Changing a nanobody against a Swt1-like HEPN domain-containing protein

Target, a bacterial Swt1-like HEPN domain-containing protein: MATVYVAIAAFENTVREFVSKRLLEIVGADWWKSAVPEKIRTRAETRMAQEAKVRWHTPRGDEPLNYTEFGDLASIMANNWQHFENHLESQDWTRQIMSTLERSRNVIMHSGELGLQDVERIGTAIRDWIRQVGA

Starting nanobody, numbered sequentially along the chain: EVQLVESGGGLVQPGGSLRLSCTASGMTSDIFNMGWYRQAPGNQRELAATISLNRYTIYADSVKGRFTISRDKNTVYLQMNSLKPEDTAVYYCHLLLLGPYGGFVDYWGQGTQVTVSS

Folding the sequences together gives this model.
């Protein structure tokens, strides 16, 4: 399970980079404030501030985007669909991939185990994303 | 057909440094993740460090700040500084590919012994 959990974390970062690069390019330097829904922005900034107070624990990073999760990323892309539609198959396809990865990560965190078919589904979802998006 | 060639292990005093390397060849698809897992006697194999295709790194808490992972195409390096006796383990190179028909395909090196002893 450790190798699968690591793969999910790496993929989540890949999606974050895709979202940030796309919005920075099209919306500009103010994209975090202007293109990210307020609830998501506020929640990520709160998580970031709370982790900064726990100095004995290594924080996720110094940017608020690092404190978003798969569900947040799906919502950001859906709210800005005109900027993503040329790269993604559909909103439903995108939400399904993000939901699949989020559920699997949560199962590993709570019970520590996934079935073989679930692991195969994760690998397929990641490959399909990379093929479609190019990164 | 996939081959992993590991090097750089050995015996070192506490506070010393070692650099591990692992070169992968024979792959038919892109490498999604590369890294190092370690296993001390009587313990389960655990993460030490990994690096993804887009250079995202993940470290075990026990090695953060002391170990640095880097990647040059199909070769991964682990710079291990400020080594402690608890870092003594067999270090396994790990390679993760995305399968051509879905899923993951992973490969493990033979392992290289790191011993930190005064």
């Amino acid at each position: 399970m450790a190798t699968v959990y690591v793969a999910i974390a790496a993929f989540e970062n890949t999606v974050r980079e895709f979202v940030s690069k796309r919005l920075l390019e099209i919306v500009g330097a103010d994209w975090w404030k202007s293109a990210v829904p307020e609830k998501i922005r506020t929640r990520a900034e709160t998580r970031m501030a709370q982790e900064a107070k726990v100095r004995w624990h290594t924080p996720r990073g110094d940017e608020p985007l690092n404190y978003t999760e798969f569900g947040d990323l799906a919502s950001i892309m859906a709210n800005n669909w005109q900027h993503f539609e040329n790269h993604l198959e559909s909103q439903d396809w995108t939400r399904q991939i993000m939901s699949t990865l989020e559920r699997s990560r949560n199962v590993i965190m709570h019970s520590g185990e996934l079935g073989l078919q679930d692991v195969e589904r994760i690998g397929t979802a990641i490959r399909d994303w990379i093929r479609q998006v190019g990164a | 057909e996939v081959q992993l060639v590991e090097s750089g292990g050995g015996l070192v005093q506490p506070g010393g440094s070692l650099r591990l390397s692992c070169t992968a060849s024979g792959m038919t698809s892109d490498i999604f993740n590369m890294g190092w897992y370690r296993q001390a006697p009587g313990n389960q194999r655990e993460l030490a460090a990994t690096i993804s295709l887009n250079r995202y790194t993940i470290y075990a808490d026990s090695v953060k700040g002391r170990f640095t992972i880097s990647r040059d195409k199909n070769t991964v390096y682990l710079q291990m500084n400020s080594l402690k006796p608890e870092d003594t383990a067999v270090y396994y190179c790990h390679l993760l590919l995305l399968g051509p028909y879905g899923g993951f395909v992973d490969y493990w090196g033979q392992g290289t012994q790191v011993t930190v002893s005064s």

All structures and binding outcomes here are predictions from modelling, not measurements.

Mutant 1. The variant with L to W at position 96 and G to R at position 102 was predicted to lose much of its affinity. Both original CDR3 residues only grazed the target, L96 at A7 and G102 at E120, T124 and R127. The larger side chains may have lacked room, but no reliable complex emerged to show this.

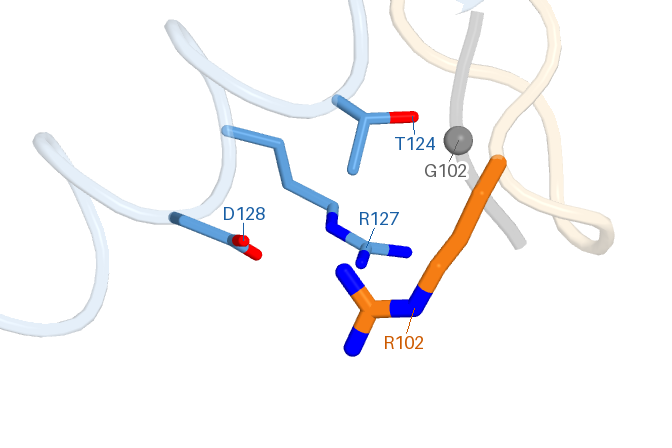
G102R laid onto the earlier pose by target T124, R127 and D128, with the old side chain gray, the new orange and target residues blue. In every panel, a dashed line is a polar contact in that particular model; the description keeps to bonds found in a majority of the models.

Mutant 2. Y to R at position 101 with F to L at position 104 appeared to leave predicted binding about the same. Either residue at 101 just brushed target T124 and R127. F104 lay against target A7, V119, I122, G123 and I126, while leucine kept V119 and G123 and added V4. A smaller hydrophobe seemed tolerable here, though the starting design remained the running best.

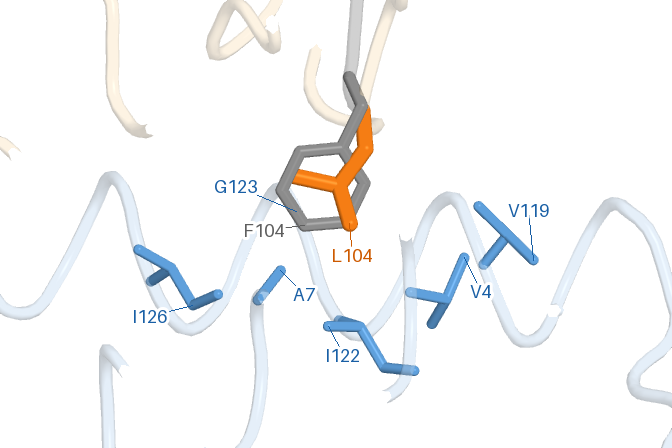
F104L with target V4, A7, V119, I122, G123 and I126.

Mutant 3. With N to L at position 33, the binder gripped the target better in the model and became the running best. This CDR1 asparagine had hardly met target V6, A7 and A10, whereas leucine packed against V6 and A7. Those side chains offer an amide no hydrogen-bond partner, which probably favored leucine. Binder D106 also gained a hydrogen bond to target T3.

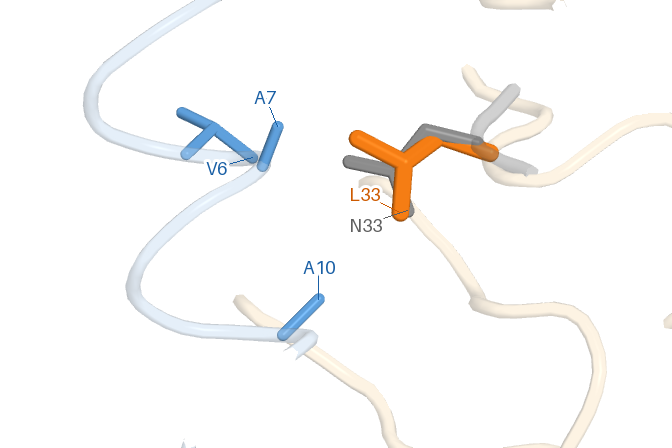
N33L with target V6, A7 and A10.

Mutant 4. For S to N at position 52 plus G to Y at position 99, predicted binding was greatly diminished. In CDR2, S52 had skimmed target A10, and N52 hydrogen-bonded to target T14. However, Y99 lacked the backbone hydrogen bond from G99 to target R127, and binder N54 and G103 lost theirs to target E17 and E120. Replacing a flexible glycine may have distorted CDR3, though neither change was tested alone.

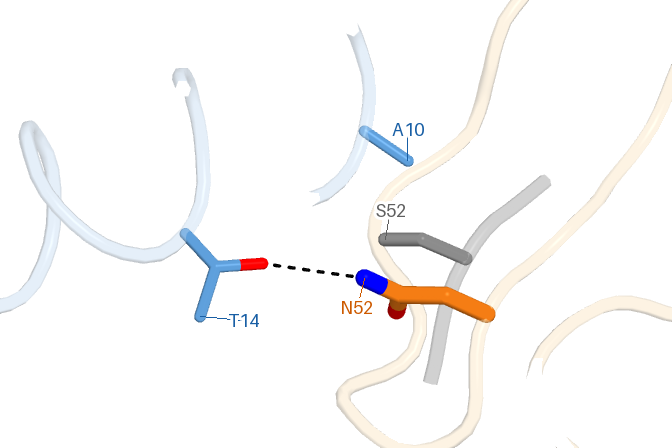
S52N with target A10 and T14.

Mutant 5. L to K at position 98 with F to D at position 104 probably made a far worse binder, with no dependable pose. L98 had rested on target I126 and R127, and F104 on the nonpolar patch around V119 and I122. Burying charges there would be costly, and lysine might also be repelled by target R127.

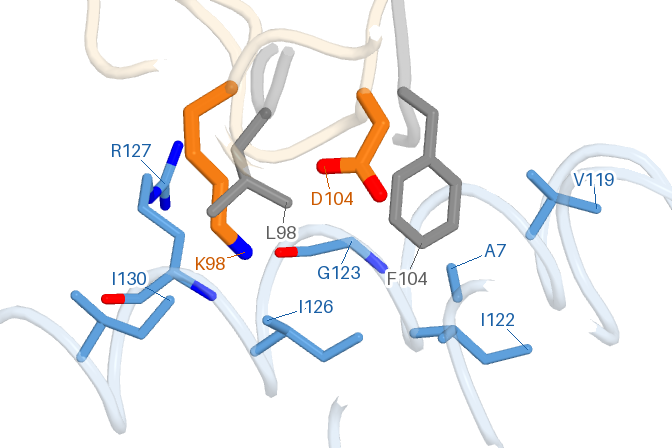
F104D and L98K laid onto the earlier pose by target A7, V119, I122, I126 and R127.

Mutant 6. The variant with H to Q at position 94 was expected to lose affinity. Histidine had packed against target T3, which glutamine scarcely reached. Binder L96 picked up contact with T3, but Y37, D106 and W108 all lost their hold on it. The ring likely helped organize this cluster.

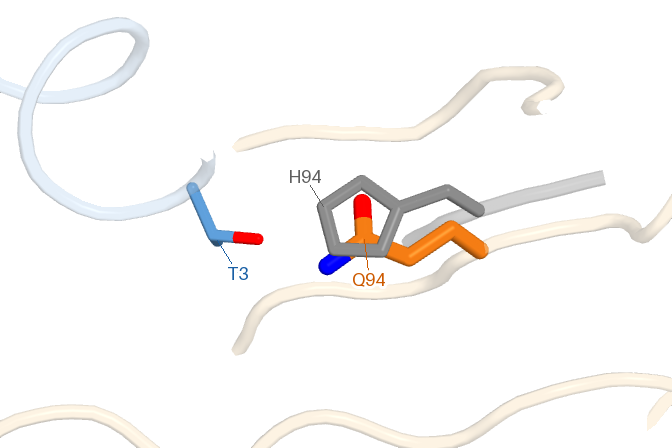
H94Q with target T3.

Mutant 7. S to G at position 52 with G to A at position 103 appeared to impair modelled binding. S52 had little contact to lose, but G103 had made a backbone-to-backbone hydrogen bond with target E120. Neither replacement touched the target consistently, and binder F32 came off target A10 and F11. That bond may need glycine's conformational freedom, although the change at 52 could share the blame.

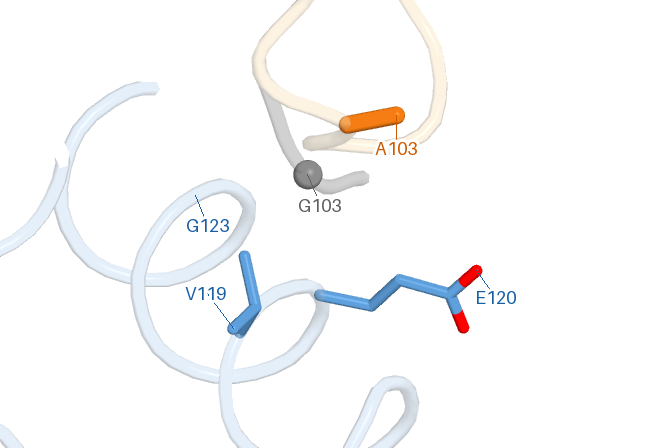
G103A with target V119, E120 and G123.

Mutant 8. With Y to I at position 56 and D to N at position 106, the predicted grip improved, giving a new running best. Y56 had covered target A10 and N13, while isoleucine lay along N13, T14 and E17, perhaps fitting that helix more snugly. N106 gave up the aspartate's hydrogen bond to target T3, and binder N54 lost its bond to target E17. The gain belonged to the pair, and came despite those losses.

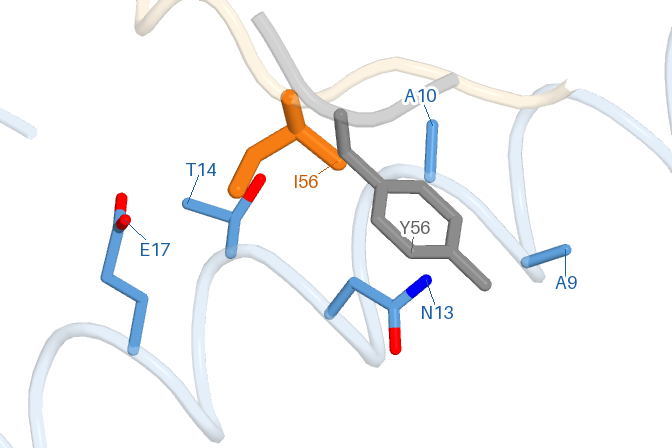
Y56I with target A9, A10, N13, T14 and E17.

Mutant 9. For N to T at position 54, computed binding was roughly preserved, and the change was not kept. Asparagine had been only marginally in touch with target T14, E17 and A135. Threonine both hydrogen-bonded to T14 and packed against it, yet this brought no clear benefit.

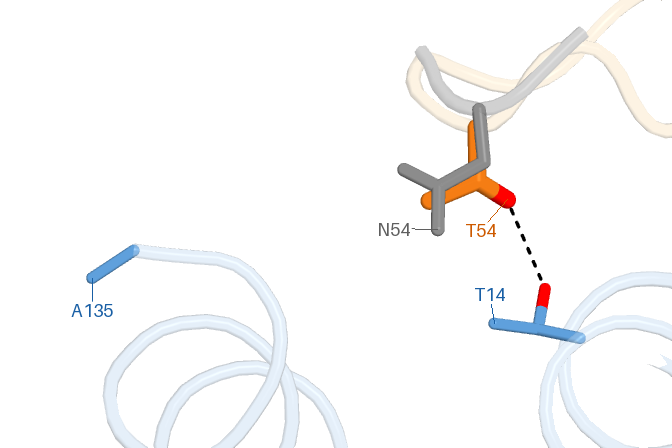
N54T with target T14 and A135.

Mutant 10. L to D at position 33 with N to G at position 54 was predicted to make a worse binder. Aspartate gave up leucine's packing on target V6 and A7, and glycine lost the asparagine's faint contacts. Binder F32 and L47 also lost packing, which a new salt bridge from binder R55 to target E17 did not offset. This fitted the preference for a hydrophobe at 33 suggested by mutant 3.

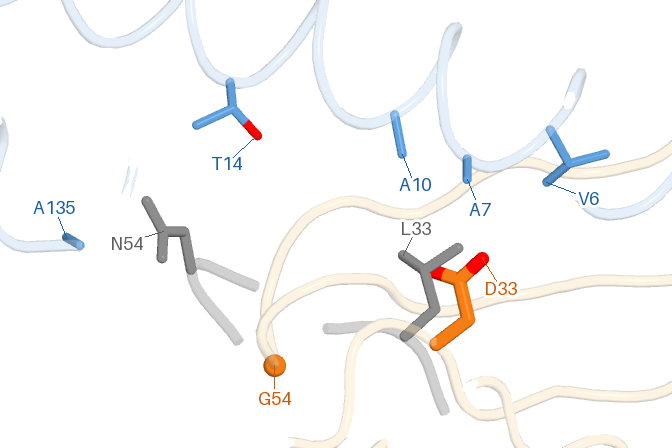
L33D and N54G with target V6, A7, A10, T14 and A135.

Mutant 11. The variant with F to N at position 104 was expected to lose affinity sharply. Phenylalanine had spanned target V4, A7, V119, I122, G123 and I126, and with asparagine the model found no convincing arrangement. Given the tolerated leucine in mutant 2, nonpolar character seemed to matter more here than a ring.

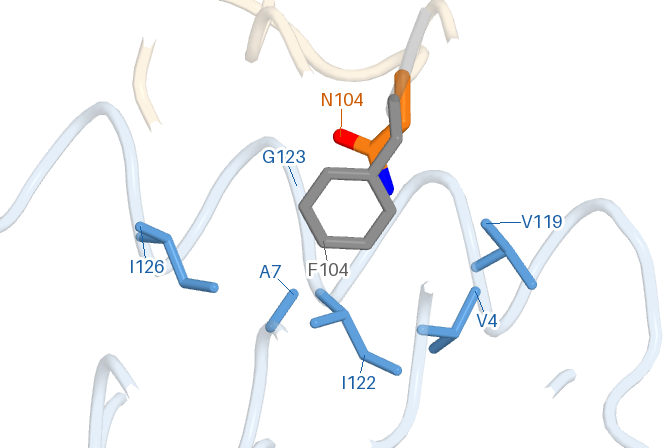
F104N laid onto the earlier pose by target V4, A7, V119, I122, G123 and I126.

Mutant 12. N to T at position 54 with L to F at position 98 appeared to improve predicted binding, and both were carried forward. Unlike the loosely placed asparagine, binder T54 hydrogen-bonded to target T14 and packed on T14, I130 and A135. F98 kept leucine's partners, target I126 and R127, perhaps covering them more fully. Since threonine alone had been neutral, phenylalanine likely made the difference, by itself or together with T54.

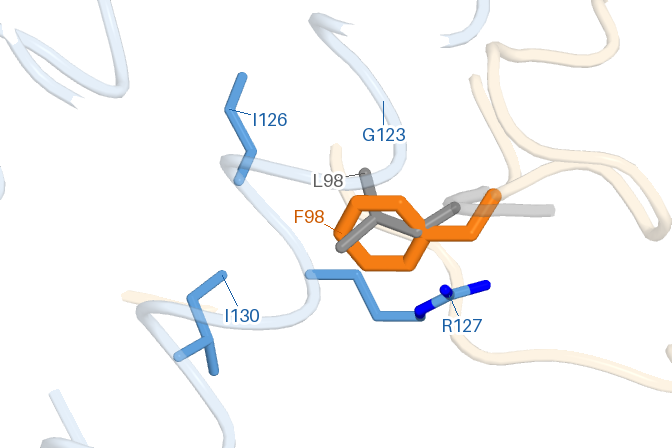
L98F with target G123, I126, R127 and I130.

Mutant 13. With S to Y at position 52 and F to D at position 98, the modelled grip was far worse, and no trustworthy pose remained. S52 had sat lightly by target A10 and T14, where tyrosine may have been too bulky. Aspartate could in principle pair with target R127, but it removed the ring that had covered R127 and I126.

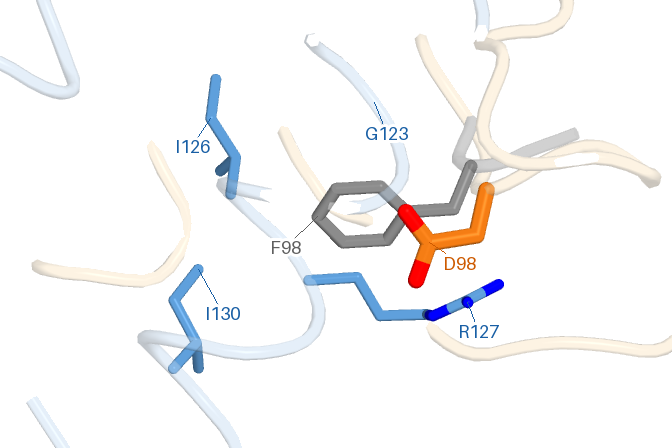
F98D laid onto the earlier pose by target G123, I126, R127 and I130.

Mutant 14. For F to I at position 32 plus F to Q at position 98, predicted binding fell steeply. F32 in CDR1 had bridged target A7, A10, F11, I126 and I130, whereas isoleucine only glanced off A7. Q98 still met target R127 and hydrogen-bonded to the backbone of G123, but left I126. The new bond apparently could not replace so much nonpolar packing.

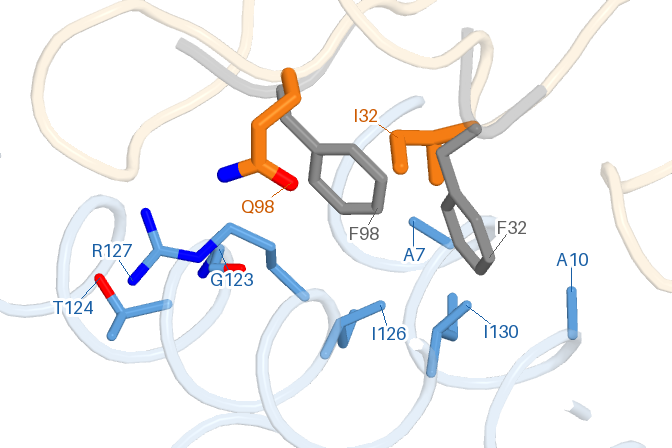
F98Q and F32I with target A7, A10, G123, I126, R127 and I130.

Mutant 15. F to M at position 98 probably made a worse binder. Methionine kept the ring's contact with target R127 but lost I126. Hydrophobicity alone therefore seemed insufficient, and a flexible chain may have covered this spot less well than a flat ring.

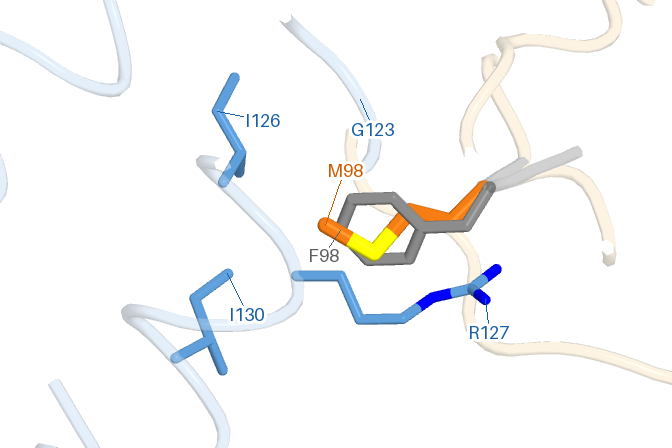
F98M with target G123, I126, R127 and I130.

The overall best was mutant 12, predicted to bind far better than the start, with a confidently modelled interface. It carried L33, T54, I56, F98 and N106.

Final sequence: EVQLVESGGGLVQPGGSLRLSCTASGMTSDIFLMGWYRQAPGNQRELAATISLTRITIYADSVKGRFTISRDKNTVYLQMNSLKPEDTAVYYCHLLLFGPYGGFVNYWGQGTQVTVSS

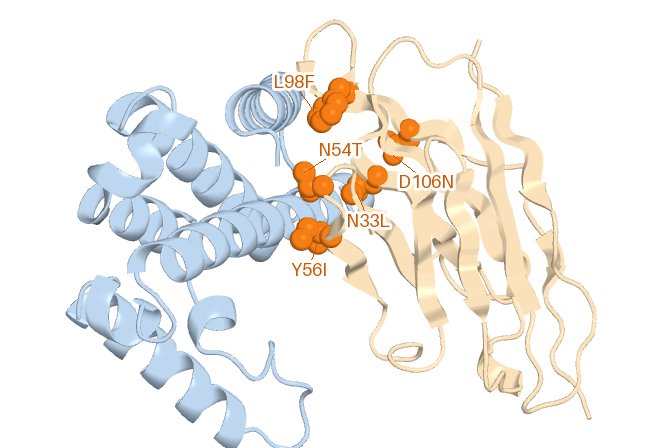
The final complex, with the target pale blue, the binder pale orange and side chains that differ from the start as orange spheres.

Overall, the predictions favored nonpolar coverage of the target's helices. On the binder, that meant phenylalanine at 32 over target A7, A10, F11, I126 and I130, leucine at 33 against V6 and A7, and phenylalanine at 98 against I126 and R127. Position 104 needed a sizeable hydrophobe near target G123. Binder H94 held target T3, joined by N106 and W108, while I56 and T54 covered the area around target T14, though neither showed a benefit alone.

The predictions argued against polar or charged residues at binder positions 33, 98 and 104. With less certainty, since the changes came in pairs, they also disfavored replacing F32, S52 or the CDR3 glycines at 99, 102 and 103. New hydrogen bonds and salt bridges did not rescue designs that lost nonpolar packing.